# Varying a minibinder against a Pseudomonadota nuclease

The target is a nuclease from Pseudomonadota, possibly one domain of it.

Target sequence: MMGLEATDANGGGPASINVRVIDGDTIVLDGERIRIVGMDACELGQTMILDGRQWDCGEAGRIRMVQLIGSSAVRCDCERRDVYGRRVARCFVGELDLGRQLVAEGLAVVYRFRGRPTAPELVAVEAEARRAGVGIWSADEIIDPGAHRRGGRN

Starting minibinder: MTKFESVLVIIEIMGRRMAKGMSKEALKDFLKIMKKSLLERGFTEEEWKKIEALIRKLYKEPN

Co-folded model of the target and the binder:
């Protein structure tokens, strides 16, 4: 794990090109799994219907993350570990906030714990994506990632 | 729907927006990384060639 407490107040650990994208909200950076804070991407294999076609929103988010990162170095601010021992961090390529960008493009929703957003600054970003009808918000039936994990609908 | 068909649908839906503002160098980088990612997940070289062809087609025809 990068020594974020020892680096500075500005960004945490150093940038690294040793990155692998697991899905739209999870990467492996220097061999350590990092959950991108405050947002919740579709699970791989989660589908929605868009204009009568199945659309795998999990794969869409993963592909976009691969594109945003490319060969670039990724820098993550390690904020804490979750109940599973994963780092939960904000991750960047240069000045580009990867999680914020996916929320802005409708490829992730705001993550809420017991109804409360864990990154409140993303709520307005999500609201604009929803108003614009992009990504997830353009689907004929929207199933957020949390509902999908709990077995679909209520 | 197969993983291959799923990726093709995603590129068809998102490809023009993904191409917007992308330099030729960025495209080469994206194709290299995308190929590695898909092959690691069990896609075949033949499937990749079809995906690559679609990506290149859409980058030549942005709106």
């Amino acid at each position: 794990m990068m020594g974020l407490e020892a680096t500075d107040a500005n960004g945490g650990g150093p940038a690294s090109i040793n990155v692998r994208v697991i899905d739209g909200d999870t990467i492996v950076l220097d061999g350590e799994r990092i959950r991108i804070v405050g947002m919740d991407a579709c699970e791989l294999g989660q589908t929605m219907i868009l204009d009568g076609r199945q659309w795998d929103c999990g794969e869409a988010g993963r592909i976009r993350m691969v594109q945003l990162i490319g060969s670039s170095a990724v820098r993550c601010d390690c904020e804490r570990r979750d109940v599973y021992g994963r780092r939960v961090a904000r991750c960047f390529v240069g000045e580009l906030d990867l999680g914020r960008q996916l929320v802005a493009e409708g490829l992730a929703v705001v993550y809420r714990f017991r109804g409360r957003p864990t990154a409140p600054e993303l709520v307005a970003v999500e609201a604009e994506a929803r108003r614009a009808g992009v990504g997830i918000w353009s689907a004929d039936e929207i199933i957020d990632p949390g509902a999908h994990r709990r077995g679909g609908r209520n | 729907m197969t993983k291959f068909e799923s990726v093709l649908v995603i590129i068809e839906i998102m490809g023009r927006r993904m191409a917007k503002g992308m330099s030729k160098e960025a495209l080469k980088d994206f194709l290299k990384i995308m190929k590695k990612s898909l092959l690691e997940r069990g896609f075949t070289e033949e499937e990749w060639k079809k995906i690559e062809a679609l990506i290149r087609k859409l980058y030549k025809e942005p709106n």

All structures and outcomes here are predictions from a structural model, and none has been verified by experiment.

## I33→A

The way I see it, I33→A is a predicted gain for binding. In the binder's second helix, I33 lies against target V66 and G70. Alanine keeps only G70, while binder S37 now reaches V66. A smaller side chain probably lets the helices sit more comfortably together. A33 carries forward.

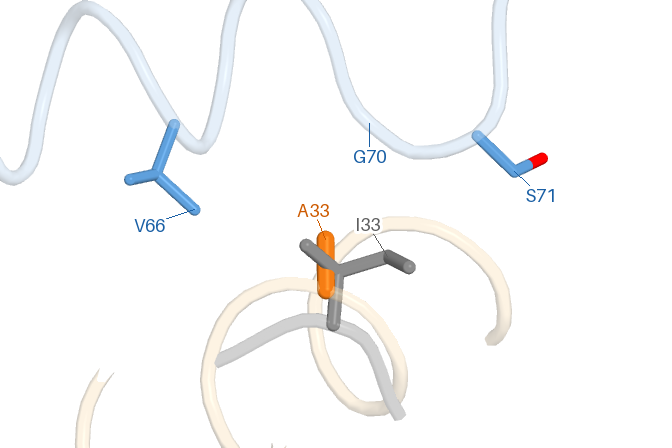
I33→A near target V66, G70 and S71, with the old side chain gray, the new one orange and target residues blue. Each close-up shows one of several predicted models, with close polar atoms joined by dashes; only those that persist from model to model count as bonds in the text.

## M18→P/D29→Q

Our calculations indicate that M18→P/D29→Q strongly disfavors complex formation. Binder M18, in the first helix, touches target Q67, and D29, in the second, hydrogen-bonds to target S71. The variant has no reliable binding position. Proline could disrupt the helix, but this pair cannot assign blame.

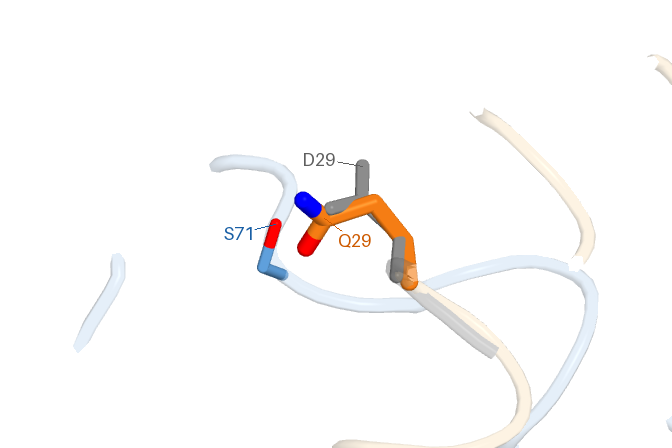
D29→Q near target S71, overlaid on the earlier pose.

## E12→V

In terms of predicted binding, E12→V is a large step backward. E12, in the binder's first helix, forms a salt bridge with target R53, on a strand. Valine cannot pair with that charge and suits helices less well, and the model no longer places the binder with confidence.

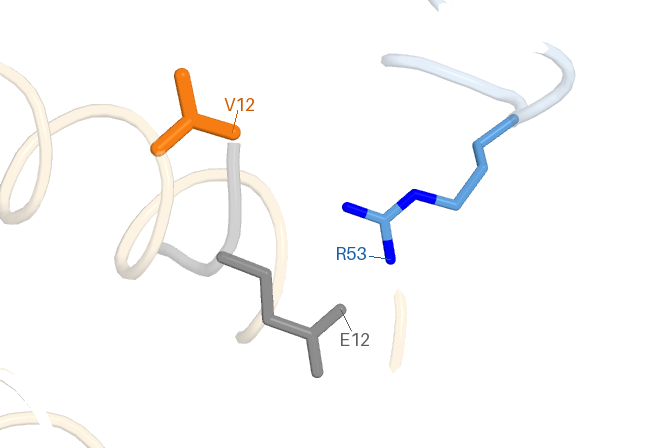
E12→V near target R53, overlaid on the earlier pose.

## E12→M

Taken alone, the E12→M variant may well bind far less tightly than the best design so far, since the model again finds no dependable complex. Methionine is long and comfortable in a helix, so the missing charge opposite target R53 looks like the common problem.

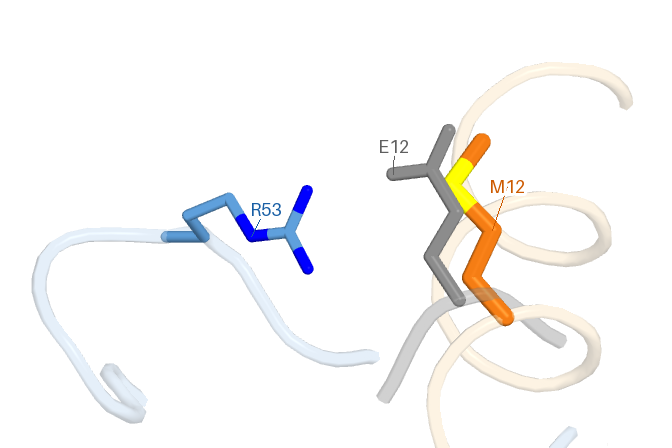
E12→M near target R53, overlaid on the earlier pose.

## M1→H/E12→R

If M1→H/E12→R is tested, it is expected to come out far behind the best design so far. The binder's N-terminal M1 rests on target Q54, and arginine at 12 would face target R53 with a like charge. No convincing pose emerges. Losing E12 could be enough, so histidine's effect is unknown.

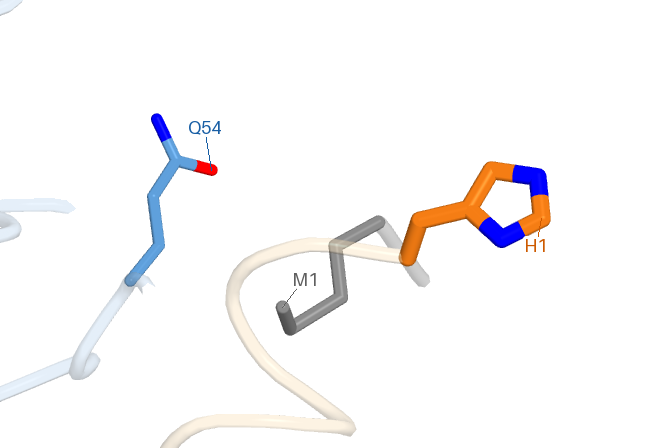
M1→H near target Q54.

## M22→S/D29→T

As I read the model, M22→S/D29→T is a large loss for binding. M22, in a binder loop, touches target Q67, and D29 hydrogen-bonds to target S71. The small replacements may fail to maintain these contacts, but the complex is too uncertain to say, and neither change is isolated.

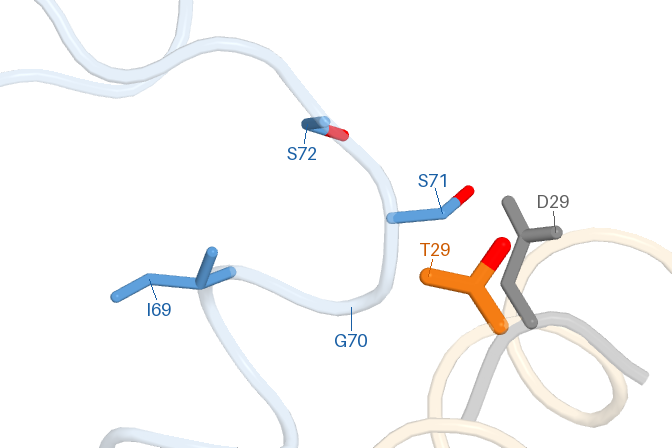
D29→T near target I69, G70, S71 and S72, overlaid on the earlier pose.

## R41→H

Our calculations indicate that R41→H strongly disfavors the complex. R41, in the binder's second helix, makes a salt bridge with target E59 and lies against target R62 despite their like charges. Histidine is shorter and mostly neutral, which may explain why the binder's placement becomes unreliable.

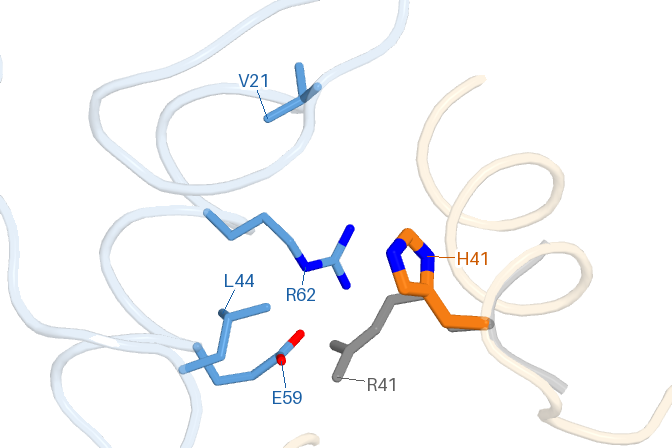
R41→H near target V21, L44, E59 and R62, overlaid on the earlier pose.

## F30→L

For predicted binding, F30→L is a long step back from the best design so far. F30, in the binder's second helix, leans on target Q67, and leucine yields no credible pose. The broad ring may support both the interface and the binder's core, though that contact hardly explains so large an effect.

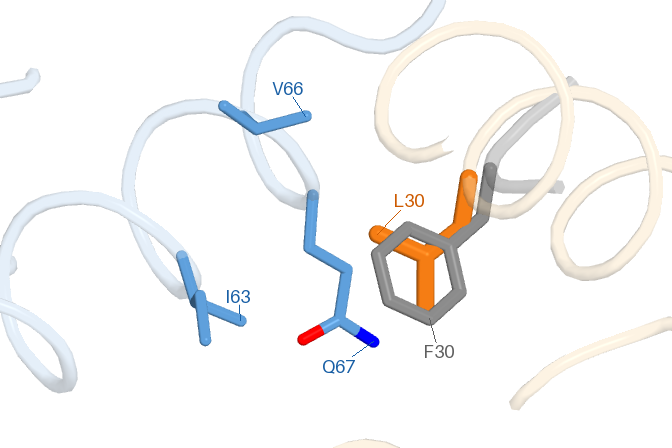
F30→L near target I63, V66 and Q67, overlaid on the earlier pose.

## R41→F

On its own, R41→F is predicted to bind much less tightly than the best design so far, with no settled position on the target. An aromatic ring could stack against target R62, but cannot replace the salt bridge to E59. Together with histidine, this suggests that arginine's charge and reach matter.

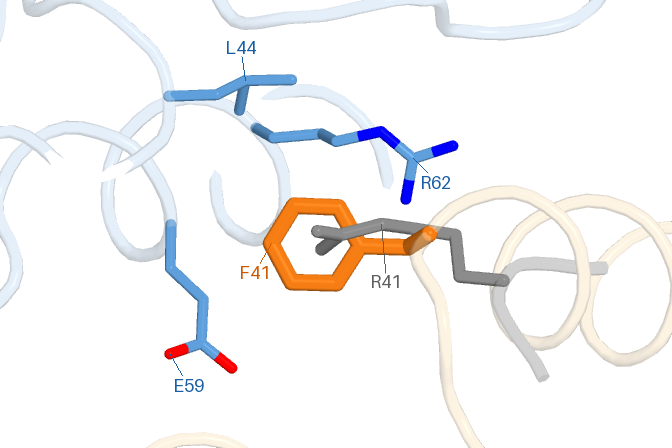
R41→F near target L44, E59 and R62.

## M18→F/S37→R

Put to the test, M18→F/S37→R is expected to finish far behind the best design so far. Binder M18 touches target Q67, while S37, in the second helix, hydrogen-bonds to target R62 and touches V66. Both replacements add bulk, and arginine brings positive charge toward R62. Either could account for the lack of a trustworthy pose.

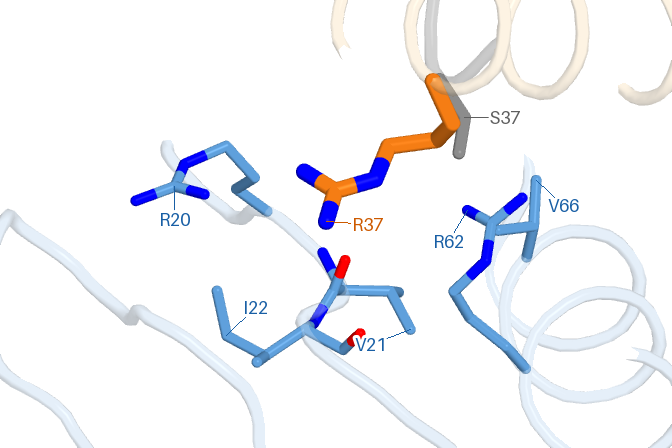
S37→R near target R20, V21, I22, R62 and V66, overlaid on the earlier pose.

## V9→Q

To my eye, V9→Q is a predicted gain for binding. Valine, in the binder's first helix, only grazes target R53 and Q54, whereas glutamine hydrogen-bonds to the Q54 backbone. A polar amide plausibly suits this strand better. Binder S6 also gains a hydrogen bond to target D56, and M34 reaches V66.

In exchange, binder E12 loses its bridge to R53, I13 leaves W55, and S37 loses its bond to R62. The E12 bridge therefore cannot be the whole explanation for that residue's sensitivity. Q9 carries forward alongside A33.

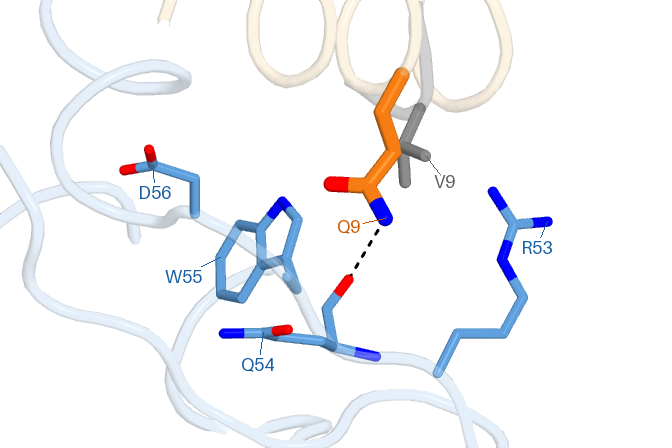
V9→Q near target R53, Q54, W55 and D56.

## I10→V/M34→L

The calculations indicate that I10→V/M34→L favors complex formation. In the binder's first helix, valine retains isoleucine's contacts with target E59, A60 and I63 and adds D56. In the second, leucine covers I63 and V66 as methionine does.

Binder I13 regains W55 and S37 regains its bond to R62, while K36 loses a hydrogen bond to the target V19 backbone and E40 leaves R20. The more compact side chains may seat better, though neither can take the credit alone. Both carry forward.

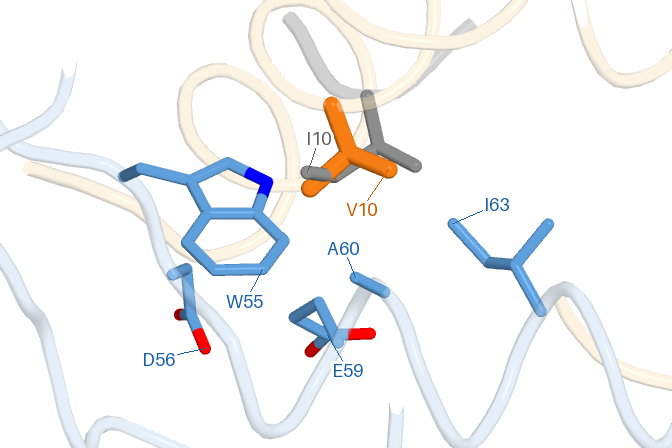
I10→V near target W55, D56, E59, A60 and I63.

## V10→S

In terms of computed binding, V10→S is a step backward. Serine hydrogen-bonds to the target D56 backbone and keeps A60, but gives up E59 and I63, although binder S6 picks up E59. The new bond apparently does not repay the lost nonpolar contact.

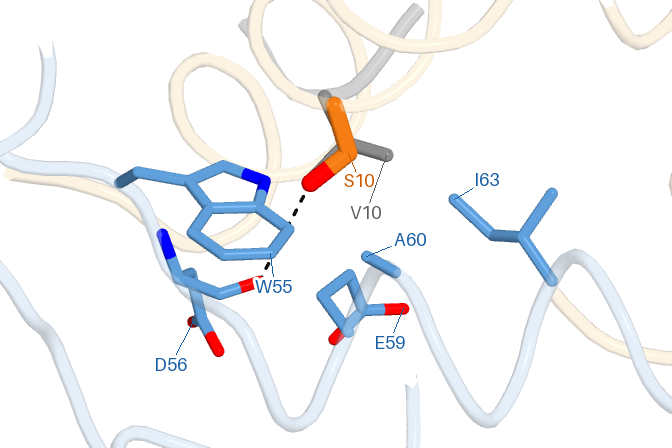
V10→S near target W55, D56, E59, A60 and I63.

## S6→R

Taken alone, S6→R is predicted to bind about as tightly as the best design so far. In the binder's first helix, serine's hydrogen bond to target D56 becomes a salt bridge. The cost of desolvating and ordering a long side chain may cancel the benefit. S6 stays.

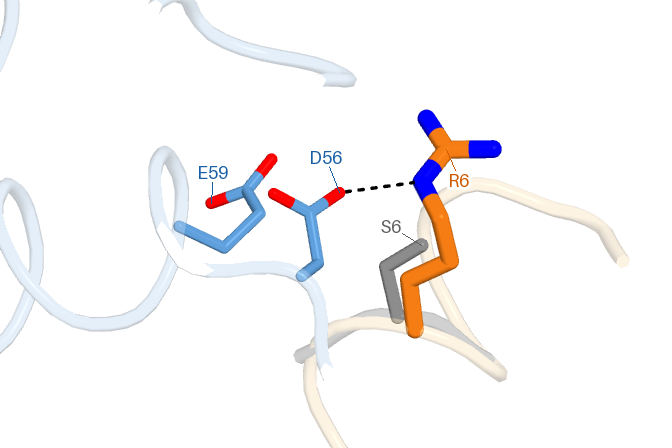
S6→R near target D56 and E59.

## S6→K

If tested, S6→K is expected to come out level with the best design so far. Lysine also trades the hydrogen bond for a salt bridge with target D56. This site seems content with a polar partner, charged or not, and serine is retained.

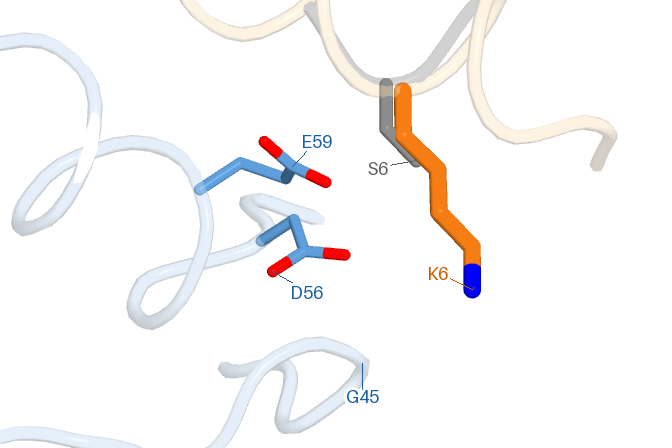
S6→K near target G45, D56 and E59.

## D29→Q

The way I see it, D29→Q is a non-event for predicted binding. Aspartate touches target G70 and hydrogen-bonds to both the backbone and side chain of S71. Glutamine merely touches S71, so those bonds seem dispensable. That points toward proline as the trouble in M18→P/D29→Q, although the surrounding design has since changed. D29 stays.

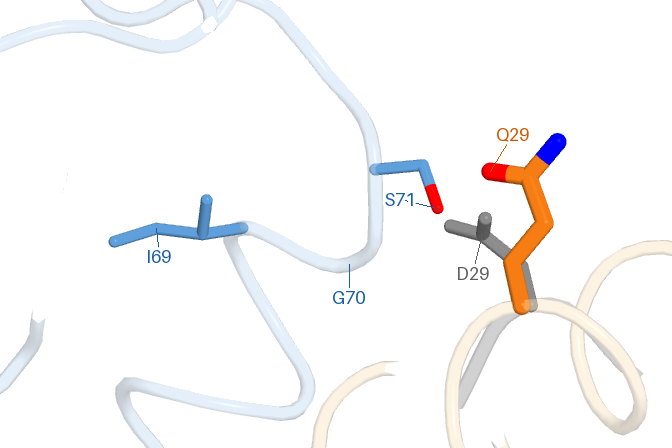
D29→Q near target I69, G70 and S71.

## Q9→N/M18→E

Our calculations indicate that Q9→N/M18→E is about neutral toward complex formation. Asparagine keeps the bond to the target Q54 backbone and adds one to R53. Glutamate only brushes target R64 and Q67, giving up methionine's contact with I63 and its backbone bond to Q67.

Binder M14 gains I63, and R17 gains L50 and a salt bridge to D51, while S6 loses its bond to D56 and V7 leaves E59. Gains and losses may offset each other, and neither change is kept.

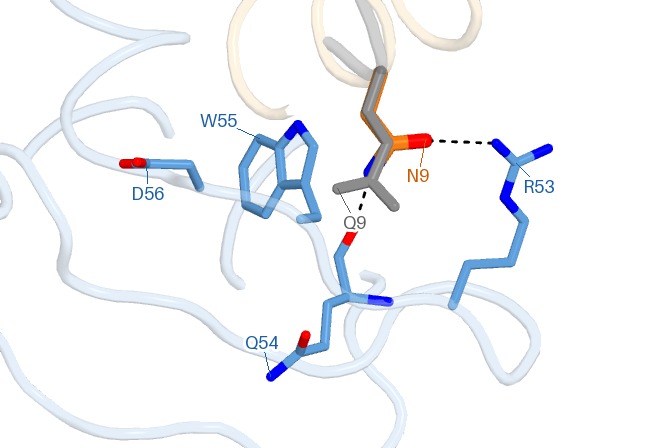
Q9→N near target R53, Q54, W55 and D56.

## A33→L/L34→A

In predicted binding, A33→L/L34→A is a large step backward. Leucine at 33 reaches target V66 and I69 as well as G70, but alanine at 34 loses I63 and hardly meets V66. Binder M14 and R17 gain the same contacts as in the previous variant, while S6 loosens from D56, V7 leaves I63, and M18 loses its backbone bond to Q67. Bulk at 33 may push the helices apart, or trimming 34 may leave a hollow; the pair cannot distinguish these.

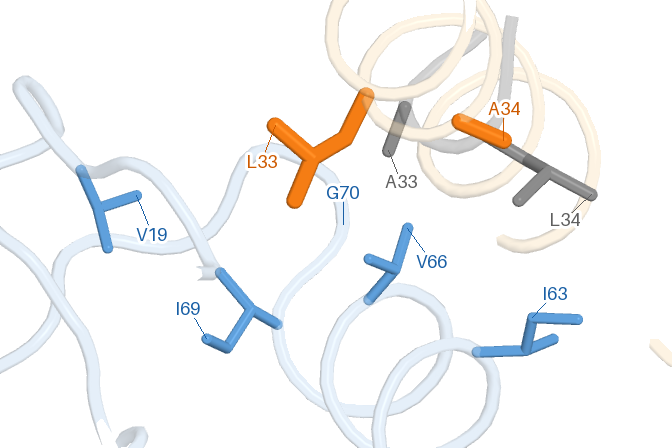
A33→L/L34→A near target V19, I63, V66, I69 and G70.

## The final design and what the target wants

The best design overall carries V9→Q/I10→V/I33→A/M34→L and is predicted to bind far better than the start, with a confidently modelled interface.

Final sequence: MTKFESVLQVIEIMGRRMAKGMSKEALKDFLKALKKSLLERGFTEEEWKKIEALIRKLYKEPN

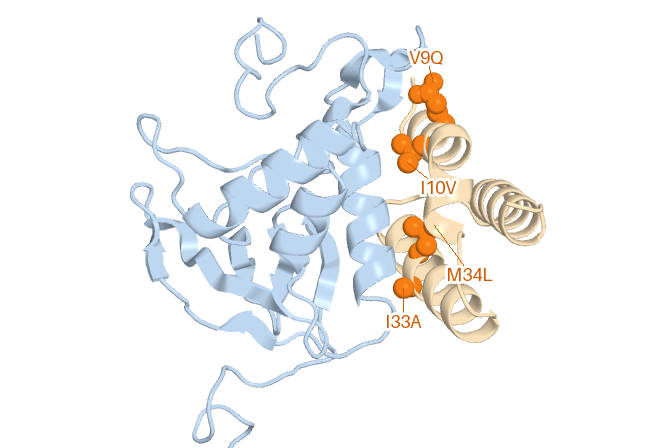
The whole final complex, with the target pale blue, the binder pale orange and side chains that differ from the start as orange spheres.

The predictions favor nonpolar coverage of the target helix around A60, I63, V66 and Q67, supplied by binder V7, V10, M14, M18, F30 and L34. Position 10 does better with valine than serine, 30 with phenylalanine than leucine, and 33, opposite target G70, with alanine than isoleucine.

Around that patch, they favor an amide at binder position 9 for the target Q54 backbone, glutamate at 12, which again bridges to R53 in the final model, and arginine at 41 for E59. Position 6 accepts serine, arginine or lysine opposite D56, and 29 accepts aspartate or glutamine beside S71.

The clearest things to avoid are removing the charge at 12 or 41 and shrinking the hydrophobic side chain at 30 or making 10 polar. Proline at 18, arginine at 37 and moving bulk from 34 to 33 are also suspect, though each is seen only in paired changes.